The target was the HicB-like antitoxin of toxin-antitoxin system domain-containing protein from Methylomicrobium.

Target sequence: MRYLAIIEPAHNGFTAYSPDLPVCSVNSLTEEKAAEALKEALKRHIKKMKQGGLETPQSYCKTTVIEITF

Starting antibody Fv, numbered sequentially along each chain: VH: QVQLQQWGAGLLKPSETLSLTCAVYGVSSKKPAVYWIRQPPGKGLEWIGEIYNYATTTYNPSLKSRVTISVDTSKNQFSLKLSSVTAADTAVYYCARYEYERRPRGYSLEYIWGQGTMVTVSS VL: DIQMTQSPSSLSASVGDRVTITCRASQSIYNELNWYQQKPGKAPKLLIYAASRLSSGVPSRFSGSGSGTDFTLTISSLQPEDFATYYCQQDYETPWTFGQGTKLEIK

Predicted complex (target, then binder):
């Protein structure tokens, strides 16, 4: 199962989250560590959802690049 | 709207078995999960255990030998039993669950608690 | 078991004050930390989940921050109805554990 990850600069490193499950927000000093921490958070929250009797969240978010000319 | 209502006997003698029930209403999940927490008067909170998938239980090691959590699957009614009670088991007992709610931007997490049942163990 | 240590155990503050309560986990729990408010005779009420996300219906003067082992609950402008005991709680692994509580008294 694949989820879109957003990694953005933060005060003390980087924040990573998925728009499809934003409760899984994590912070780390590097982009790579933030992505790894997000992966583990997603696995844990999806497990918790399944244990609560809920369906696995769908991956609906997509990316696109919009080029703006002036 | 998820709601939890709980009931059971509130006064016990030492060595008796505590028995509480928690009814879960308004869930969209196929097999809702419930956990139990207790709070002795004037003290902090202790997680007792959980049941999910109508069968799988996990208990706090401190209570594991005396605790049983079960479910009546036809009514979504969850039971807590704690055997061989002593005065140390005097507490308010809560049932609770977490719920992921779909939002326009993913999911939010809710923790929903029952109203609490005071259980007093006397001599 | 993951131990949760809150500081301070109690504090007094005036209406309008900024109040900060901290919580430390004995190991990393990532962002899987919740904050509760409890008034006498009532069940705990969720304020903050996932370290920093505000629960529905909770006033914006409440905020949470932190990740890993160190977490903070902040009330930006204390109100009279904020008199209560506050608990942090980890939901990272079972048994889920709570801090010992912080009693907030309004001067």
């Amino acid at each position: 199962m694949r989820y879109l990850a957003i990694i953005e600069p933060a005060h003390n490193g980087f924040t990573a989250y998925s728009p499809d499950l934003p409760v899984c927000s994590v912070n780390s000093l590097t982009e790579e560590k933030a992505a790894e921490a997000l992966k583990e958070a997603l696995k844990r929250h999806i497990k918790k959802m399944k244990q609560g009797g809920l369906e696995t969240p769908q991956s609906y978010c997509k990316t696109t690049v919009i080029e703006i000319t002036f | 709207q998820v709601q939890l209502q709980q009931w059971g006997a509130g006064l016990l003698k030492p060595s008796e078995t505590l028995s509480l029930t928690c009814a879960v209403y308004g869930v969209s999940s196929k097999k809702p999960a419930v956990y139990w927490i207790r709070q002795p008067p004037g003290k902090g909170l202790e997680w007792i255990g959980e049941i999910y998938n109508y069968a799988t239980t996990t208990y706090n090691p401190s209570l594991k030998s005396r605790v049983t959590i079960s479910v009546d699957t036809s009514k979504n009614q969850f039971s807590l039993k704690l055997s061989s009670v002593t005065a140390a088991d005097t507490a308010v007992y809560y049932c609770a669950r977490y719920e992921y709610e779909r939002r326009p931007r993913g999911y939010s997490l809710e923790y929903i608690w029952g109203q609490g049942t005071m259980v007093t163990v006397s001599s | 078991d993951i131990q949760m240590t809150q500081s301070p155990s109690s504090l007094s503050a005036s209406v309008g004050d900024r109040v900060t309560i901290t919580c430390r986990a004995s190991q990393s729990i990532y962002n899987e930390l919740n904050w509760y408010q409890q008034k006498p005779g009532k069940a705990p009420k969720l304020l903050i989940y996932a370290a920093s996300r505000l629960s529905s219906g909770v006033p914006s003067r409440f905020s949470g921050s932190g990740s890993g082992t160190d977490f903070t609950l902040t009330i930006s402008s204390l109100q009279p109805e904020d008199f209560a005991t506050y608990y942090c709680q980890q939901d990272y692994e079972t048994p889920w554990t709570f801090g010992q509580g912080t009693k907030l008294e309004i001067k």

Every structure and binding effect here was computed rather than measured, and could be mistaken.

## Round 1

The first swap was heavy-chain proline 32 to histidine, in CDR-H1. Predicted binding was reduced. The proline had only grazed the target's Gly52, at the end of a helix. With histidine there, the antibody could not be placed reliably, so the contacts offered no explanation. The starting design remained the parent.

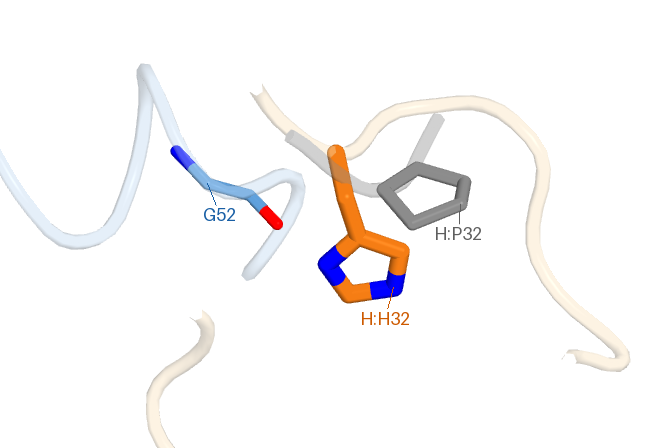
Heavy-chain proline 32 to histidine beside target Gly52, with the old side chain gray, the new one orange and the target blue. The close-ups each come from a single predicted structure, whose polar contacts are dashed; only those that persist from model to model count as bonds in the text.

## Round 2

Next came two heavy-chain swaps, lysine 31 to aspartate and tyrosine 52 to leucine. Together they gave a predicted loss, and the parent stayed. Lys31, in CDR-H1, had skimmed target Gly52 and Gly53, while Tyr52, in CDR-H2, had rested against target Gln51. No dependable pose emerged. Either the charge reversal or the missing ring could have been responsible.

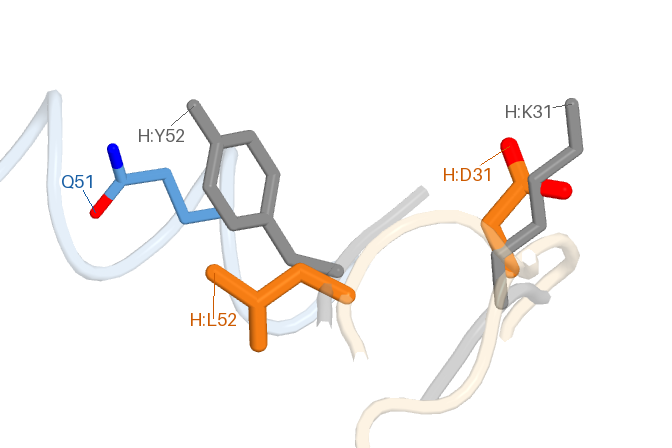
Heavy-chain tyrosine 52 to leucine and lysine 31 to aspartate, with target Gln51.

## Round 3

Heavy-chain glutamate 99 to arginine, in CDR-H3, made the design less likely to bind, by the model. The glutamate had hardly reached target Leu54, and the variant's position was uncertain. Losing so faint a contact did not explain the result. The swap was dropped.

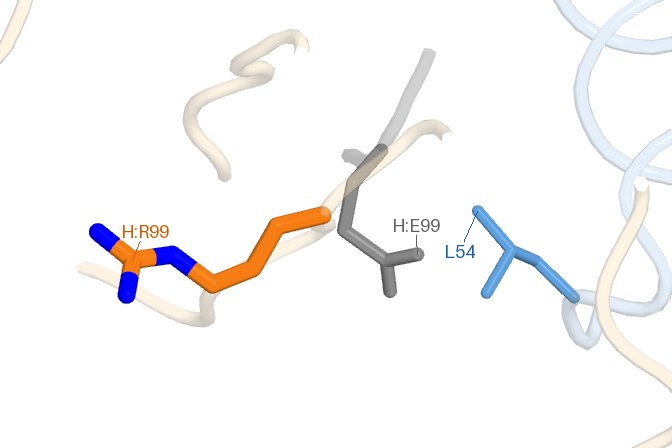
Heavy-chain glutamate 99 to arginine, near target Leu54.

## Round 4

This round paired heavy-chain tyrosine 98 to proline, in CDR-H3, with light-chain tyrosine 92 to phenylalanine, in CDR-L3. Predicted affinity increased greatly, and the variant became the parent.

Heavy-chain Tyr98 had leaned on target Lys48 and Gly52 and hydrogen-bonded to the Lys48 backbone. Proline kept only the Gly52 contact. Light-chain Phe92 still lay against target Arg44, but without the earlier backbone hydrogen bond.

So where was the gain? The whole pose had shifted. Heavy-chain Ala33 now touched target Gln51 and bonded to it backbone to backbone, and heavy-chain Tyr35 hydrogen-bonded to the same residue. That grip apparently outweighed the losses, which included bonds from heavy-chain Arg97 and Tyr100 to target Gly52 and His45. This round alone could not separate the two swaps.

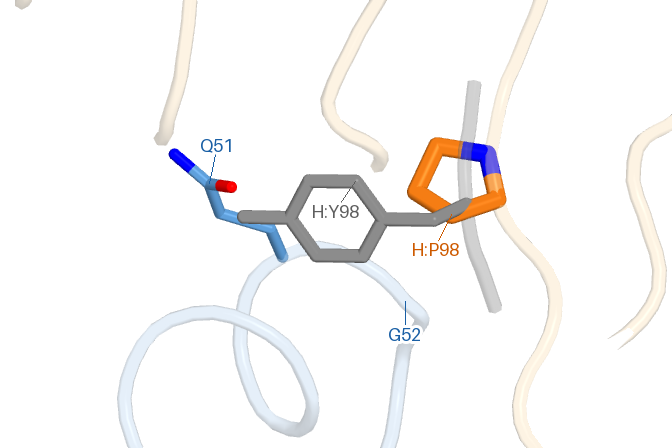
Heavy-chain tyrosine 98 to proline with target Gln51 and Gly52, the old binder overlaid on the new pose.

## Round 5

Heavy-chain alanine 33 to isoleucine came with light-chain asparagine 31 to leucine. The predicted loss was large, and neither was kept. Ala33, in CDR-H1, had held target Gln51, and Asn31, in CDR-L1, had hydrogen-bonded to the backbone of target Val23. The variant had no trustworthy pose. A branched isoleucine may have crowded the close backbone approach, and leucine's side chain had no way to replace the amide's bond.

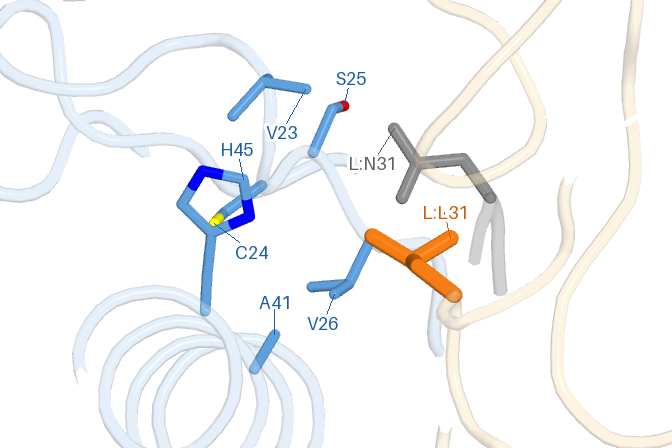
Light-chain asparagine 31 to leucine, among target Val23, Cys24, Ser25, Val26, Ala41 and His45.

## Round 6

Two heavy-chain rings changed, tyrosine 35 to tryptophan and tyrosine 107 to phenylalanine. Predicted affinity decreased, so the parent stood.

In CDR-H3, Phe107 kept the tyrosine's contacts with target Leu21 and Met49 and added Val23 and His45. In CDR-H1, however, Trp35 made no consistent contact, and target Gln51 lost its hydrogen bonds to both heavy-chain Tyr35 and Glu50. Those polar partners plausibly mattered more than the extra packing or the new light-chain bonds to target Pro22 and Asn27.

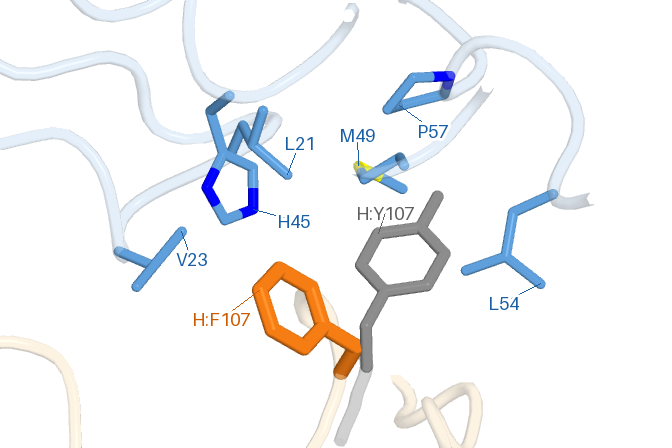
Heavy-chain tyrosine 107 to phenylalanine, with target Leu21, Val23, His45, Met49, Leu54 and Pro57.

## Round 7

Heavy-chain tyrosine 52 to asparagine was tried alone. Predicted binding was sharply reduced, and the swap was discarded. The tyrosine had covered target Lys50 and Gln51, whereas the variant found no convincing placement. A broad ring probably suited the carbon stretches of those long side chains better than a short polar amide did.

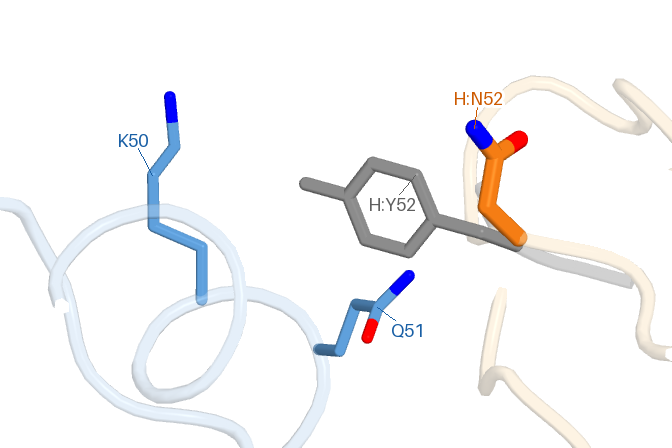
Heavy-chain tyrosine 52 to asparagine with target Lys50 and Gln51, the variant overlaid on the parent's pose.

## Round 8

Here the swaps were heavy-chain tyrosine 100 to tryptophan and light-chain arginine 53 to tyrosine. Predicted binding was improved, and both were carried forward.

In CDR-H3, Trp100 preserved the packing against target Met49, Gly52 and Leu54 and the backbone bond with Gly52. It also reached His45, and exchanged packing on Lys48 for a hydrogen bond to that residue's backbone. The indole, with its wide face and NH donor, seemed well matched to this partly greasy patch. Still, light-chain Tyr53, in CDR-L2, lay against target Val23 as the arginine had, and may have contributed.

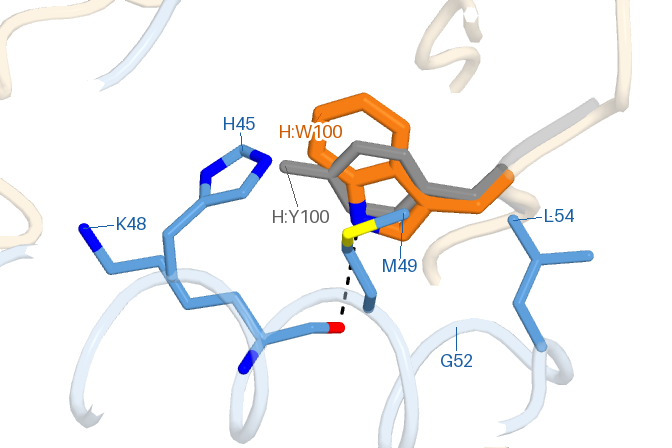
Heavy-chain tyrosine 100 to tryptophan, with target His45, Lys48, Met49, Gly52 and Leu54.

## Round 9

Heavy-chain proline 32 to histidine returned, now on the current parent. It brought a predicted gain and was kept. By this point the proline sat against target Gly52 and Gly53. Histidine held both contacts and added a hydrogen bond to the Gly52 backbone, although heavy-chain Lys30 lost touch with Gly53.

The same swap had been a predicted loss in round 1. The intervening changes had presumably brought this position within bonding reach of the glycine's exposed backbone.

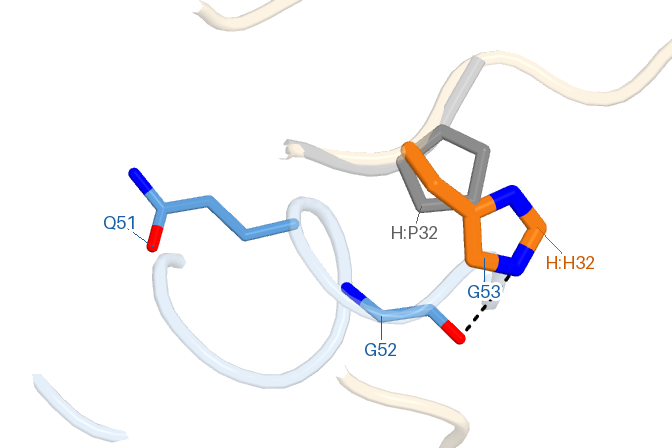
Heavy-chain proline 32 to histidine, with target Gln51, Gly52 and Gly53.

## Round 10

Heavy-chain tyrosine 52 to lysine was combined with heavy-chain tyrosine 107 to phenylalanine. By the model, this variant was less likely to bind, and it was set aside. Lys52 touched target Gln51 but no longer Lys50. Phe107 kept target Leu21, Met49 and Leu54 and added Pro57. As in round 6, heavy-chain Glu50 lost its bond to target Gln51. The missing ring at 52 was a reasonable suspect, but Phe107 was never tested alone.

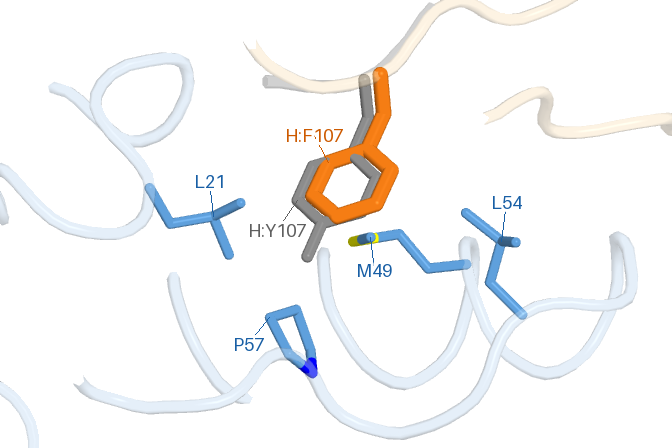
Heavy-chain tyrosine 107 to phenylalanine, with target Leu21, Met49, Leu54 and Pro57.

## Round 11

With heavy-chain tyrosine 52 to phenylalanine, predicted binding was essentially unchanged, and the parent kept its tyrosine. Phenylalanine covered the same target residues, Lys50 and Gln51, and a new salt bridge from heavy-chain Lys31 to target Glu55 brought no evident benefit. Set beside the leucine, asparagine and lysine variants, this suggested that the ring mattered and its hydroxyl was dispensable.

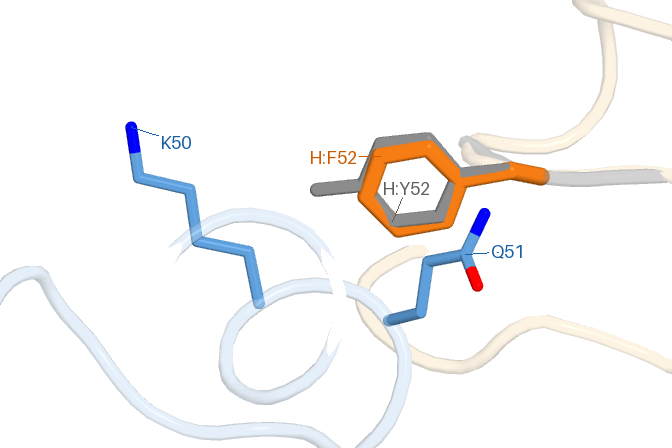
Heavy-chain tyrosine 52 to phenylalanine, beside target Lys50 and Gln51.

## Round 12

Then came heavy-chain glutamate 99 to proline. Predicted affinity decreased steeply, leaving the parent in place. Neither residue did more than brush target Gly52, but two other heavy-chain residues loosened their hold on it: His32 lost its hydrogen bond and Trp100 its packing. A new backbone bond from heavy-chain Lys31 to target Gly53 did not compensate. Since arginine had also fared poorly here, the glutamate may have helped indirectly, by supporting the loop's shape.

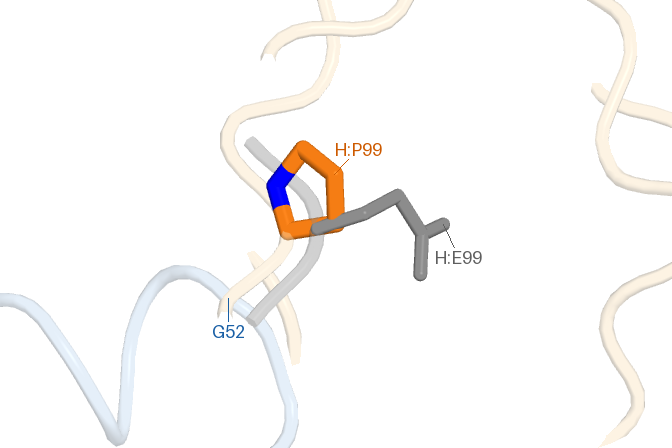
Heavy-chain glutamate 99 to proline, near target Gly52.

## Round 13

Heavy-chain tryptophan 100 to asparagine, together with light-chain glutamate 32 to tryptophan, produced a large predicted loss. Neither went forward.

Of the heavy-chain tryptophan's broad footprint, Asn100 retained only target Leu54. Light-chain Trp32, in CDR-L1, lay against target Arg44, His45 and Lys48, but gave up the glutamate's salt bridges to Arg44 and Lys48. The pose moved, and although some contacts formed elsewhere, heavy-chain His32 came away from target Gly52 and Gly53. Lost aromatic surface and lost charge pairing were both plausible causes.

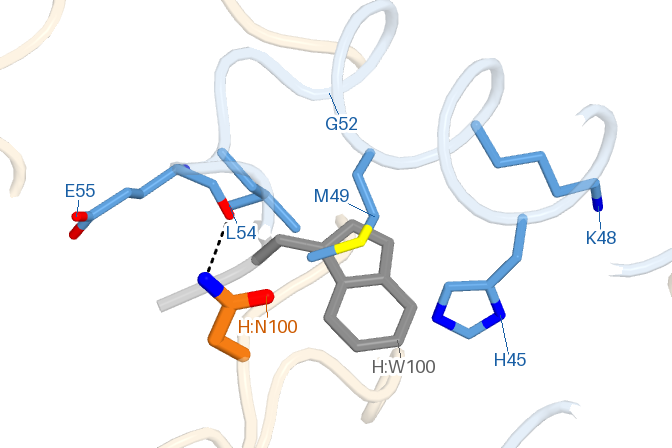
Heavy-chain tryptophan 100 to asparagine, with target His45, Lys48, Met49, Gly52, Leu54 and Glu55.

## Round 14

Heavy-chain alanine 33 to histidine was paired with light-chain alanine 50 to isoleucine. The design became far less likely to bind, by the model, and the parent was retained. Ala33 had been bonded to the backbone of target Gln51, while Ala50, in CDR-L2, had scarcely met target Val23. There was no reliable new pose to inspect. Echoing round 5, the result hinted at little room around position 33, though both rounds included a second swap.

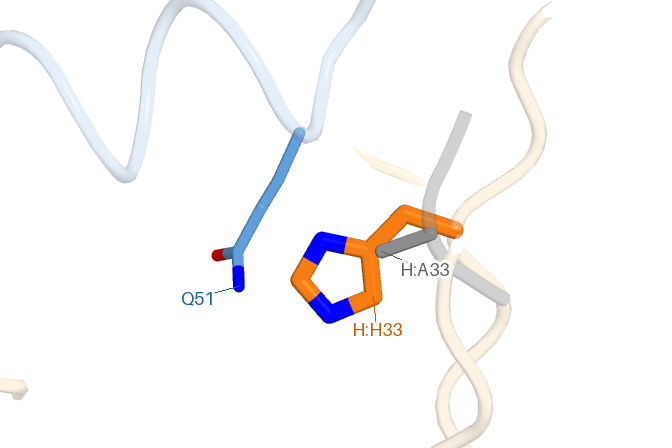
Heavy-chain alanine 33 to histidine, beside target Gln51.

## Round 15

Light-chain phenylalanine 92 to tyrosine reversed one swap from round 4. Predicted binding was about the same, so phenylalanine stayed. Both rings rested on target Arg44, and the hydroxyl appeared to matter little. That pointed to heavy-chain Pro98 as the likelier source of round 4's predicted gain, although this test used a later parent.

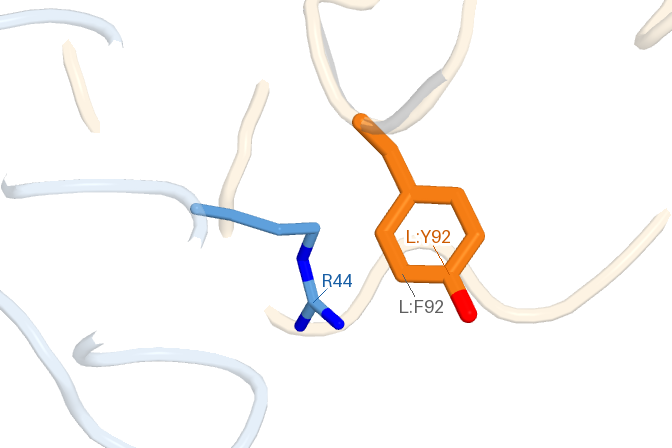
Light-chain phenylalanine 92 to tyrosine, beside target Arg44.

## What the predictions favored

The best design was the parent from round 9, with predicted binding much improved over the start. It carried heavy-chain His32, Pro98 and Trp100, and light-chain Tyr53 and Phe92.

Final sequence: VH: QVQLQQWGAGLLKPSETLSLTCAVYGVSSKKHAVYWIRQPPGKGLEWIGEIYNYATTTYNPSLKSRVTISVDTSKNQFSLKLSSVTAADTAVYYCARPEWERRPRGYSLEYIWGQGTMVTVSS VL: DIQMTQSPSSLSASVGDRVTITCRASQSIYNELNWYQQKPGKAPKLLIYAASYLSSGVPSRFSGSGSGTDFTLTISSLQPEDFATYYCQQDFETPWTFGQGTKLEIK

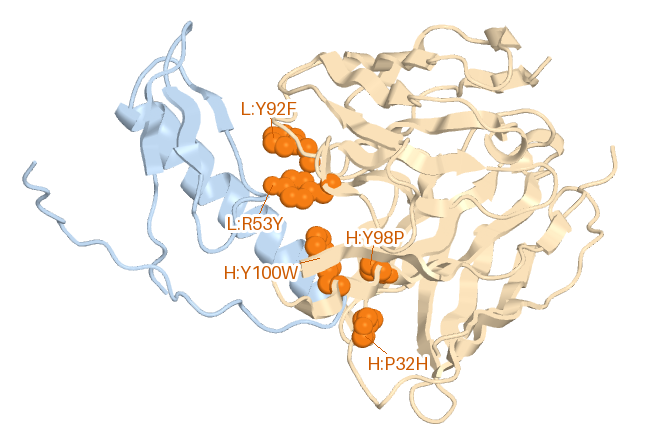
The whole final complex, with the target pale blue, the binder pale orange and side chains that differ from the start as orange spheres.

The predictions favored a close grip on the end of the target's helix, around Gln51 and Gly52. On the heavy chain, that meant proline at 98, a small residue at 33, hydrogen-bonding partners at 35 and 50 and, once the pose suited it, histidine at 32. They also favored heavy-chain aromatics: tyrosine or phenylalanine at 52 over target Lys50 and Gln51, and tryptophan at 100 with tyrosine at 107 around target Met49 and Leu54.

On the light chain, the preferred design set acidic Glu32 and Asp91 against the target's basic Arg44 and Lys48 patch. Either ring served at 92, while Asn31 bonded to the backbone of target Val23 and Tyr53 lay against that residue.

The changes to avoid, by the model, were removing the ring at heavy-chain 52 and putting arginine or proline at heavy-chain 99. Paired swaps argued, less firmly, against bulk at heavy-chain 33 or 35, a small residue at heavy-chain 100, and greasy replacements for light-chain Asn31 or Glu32.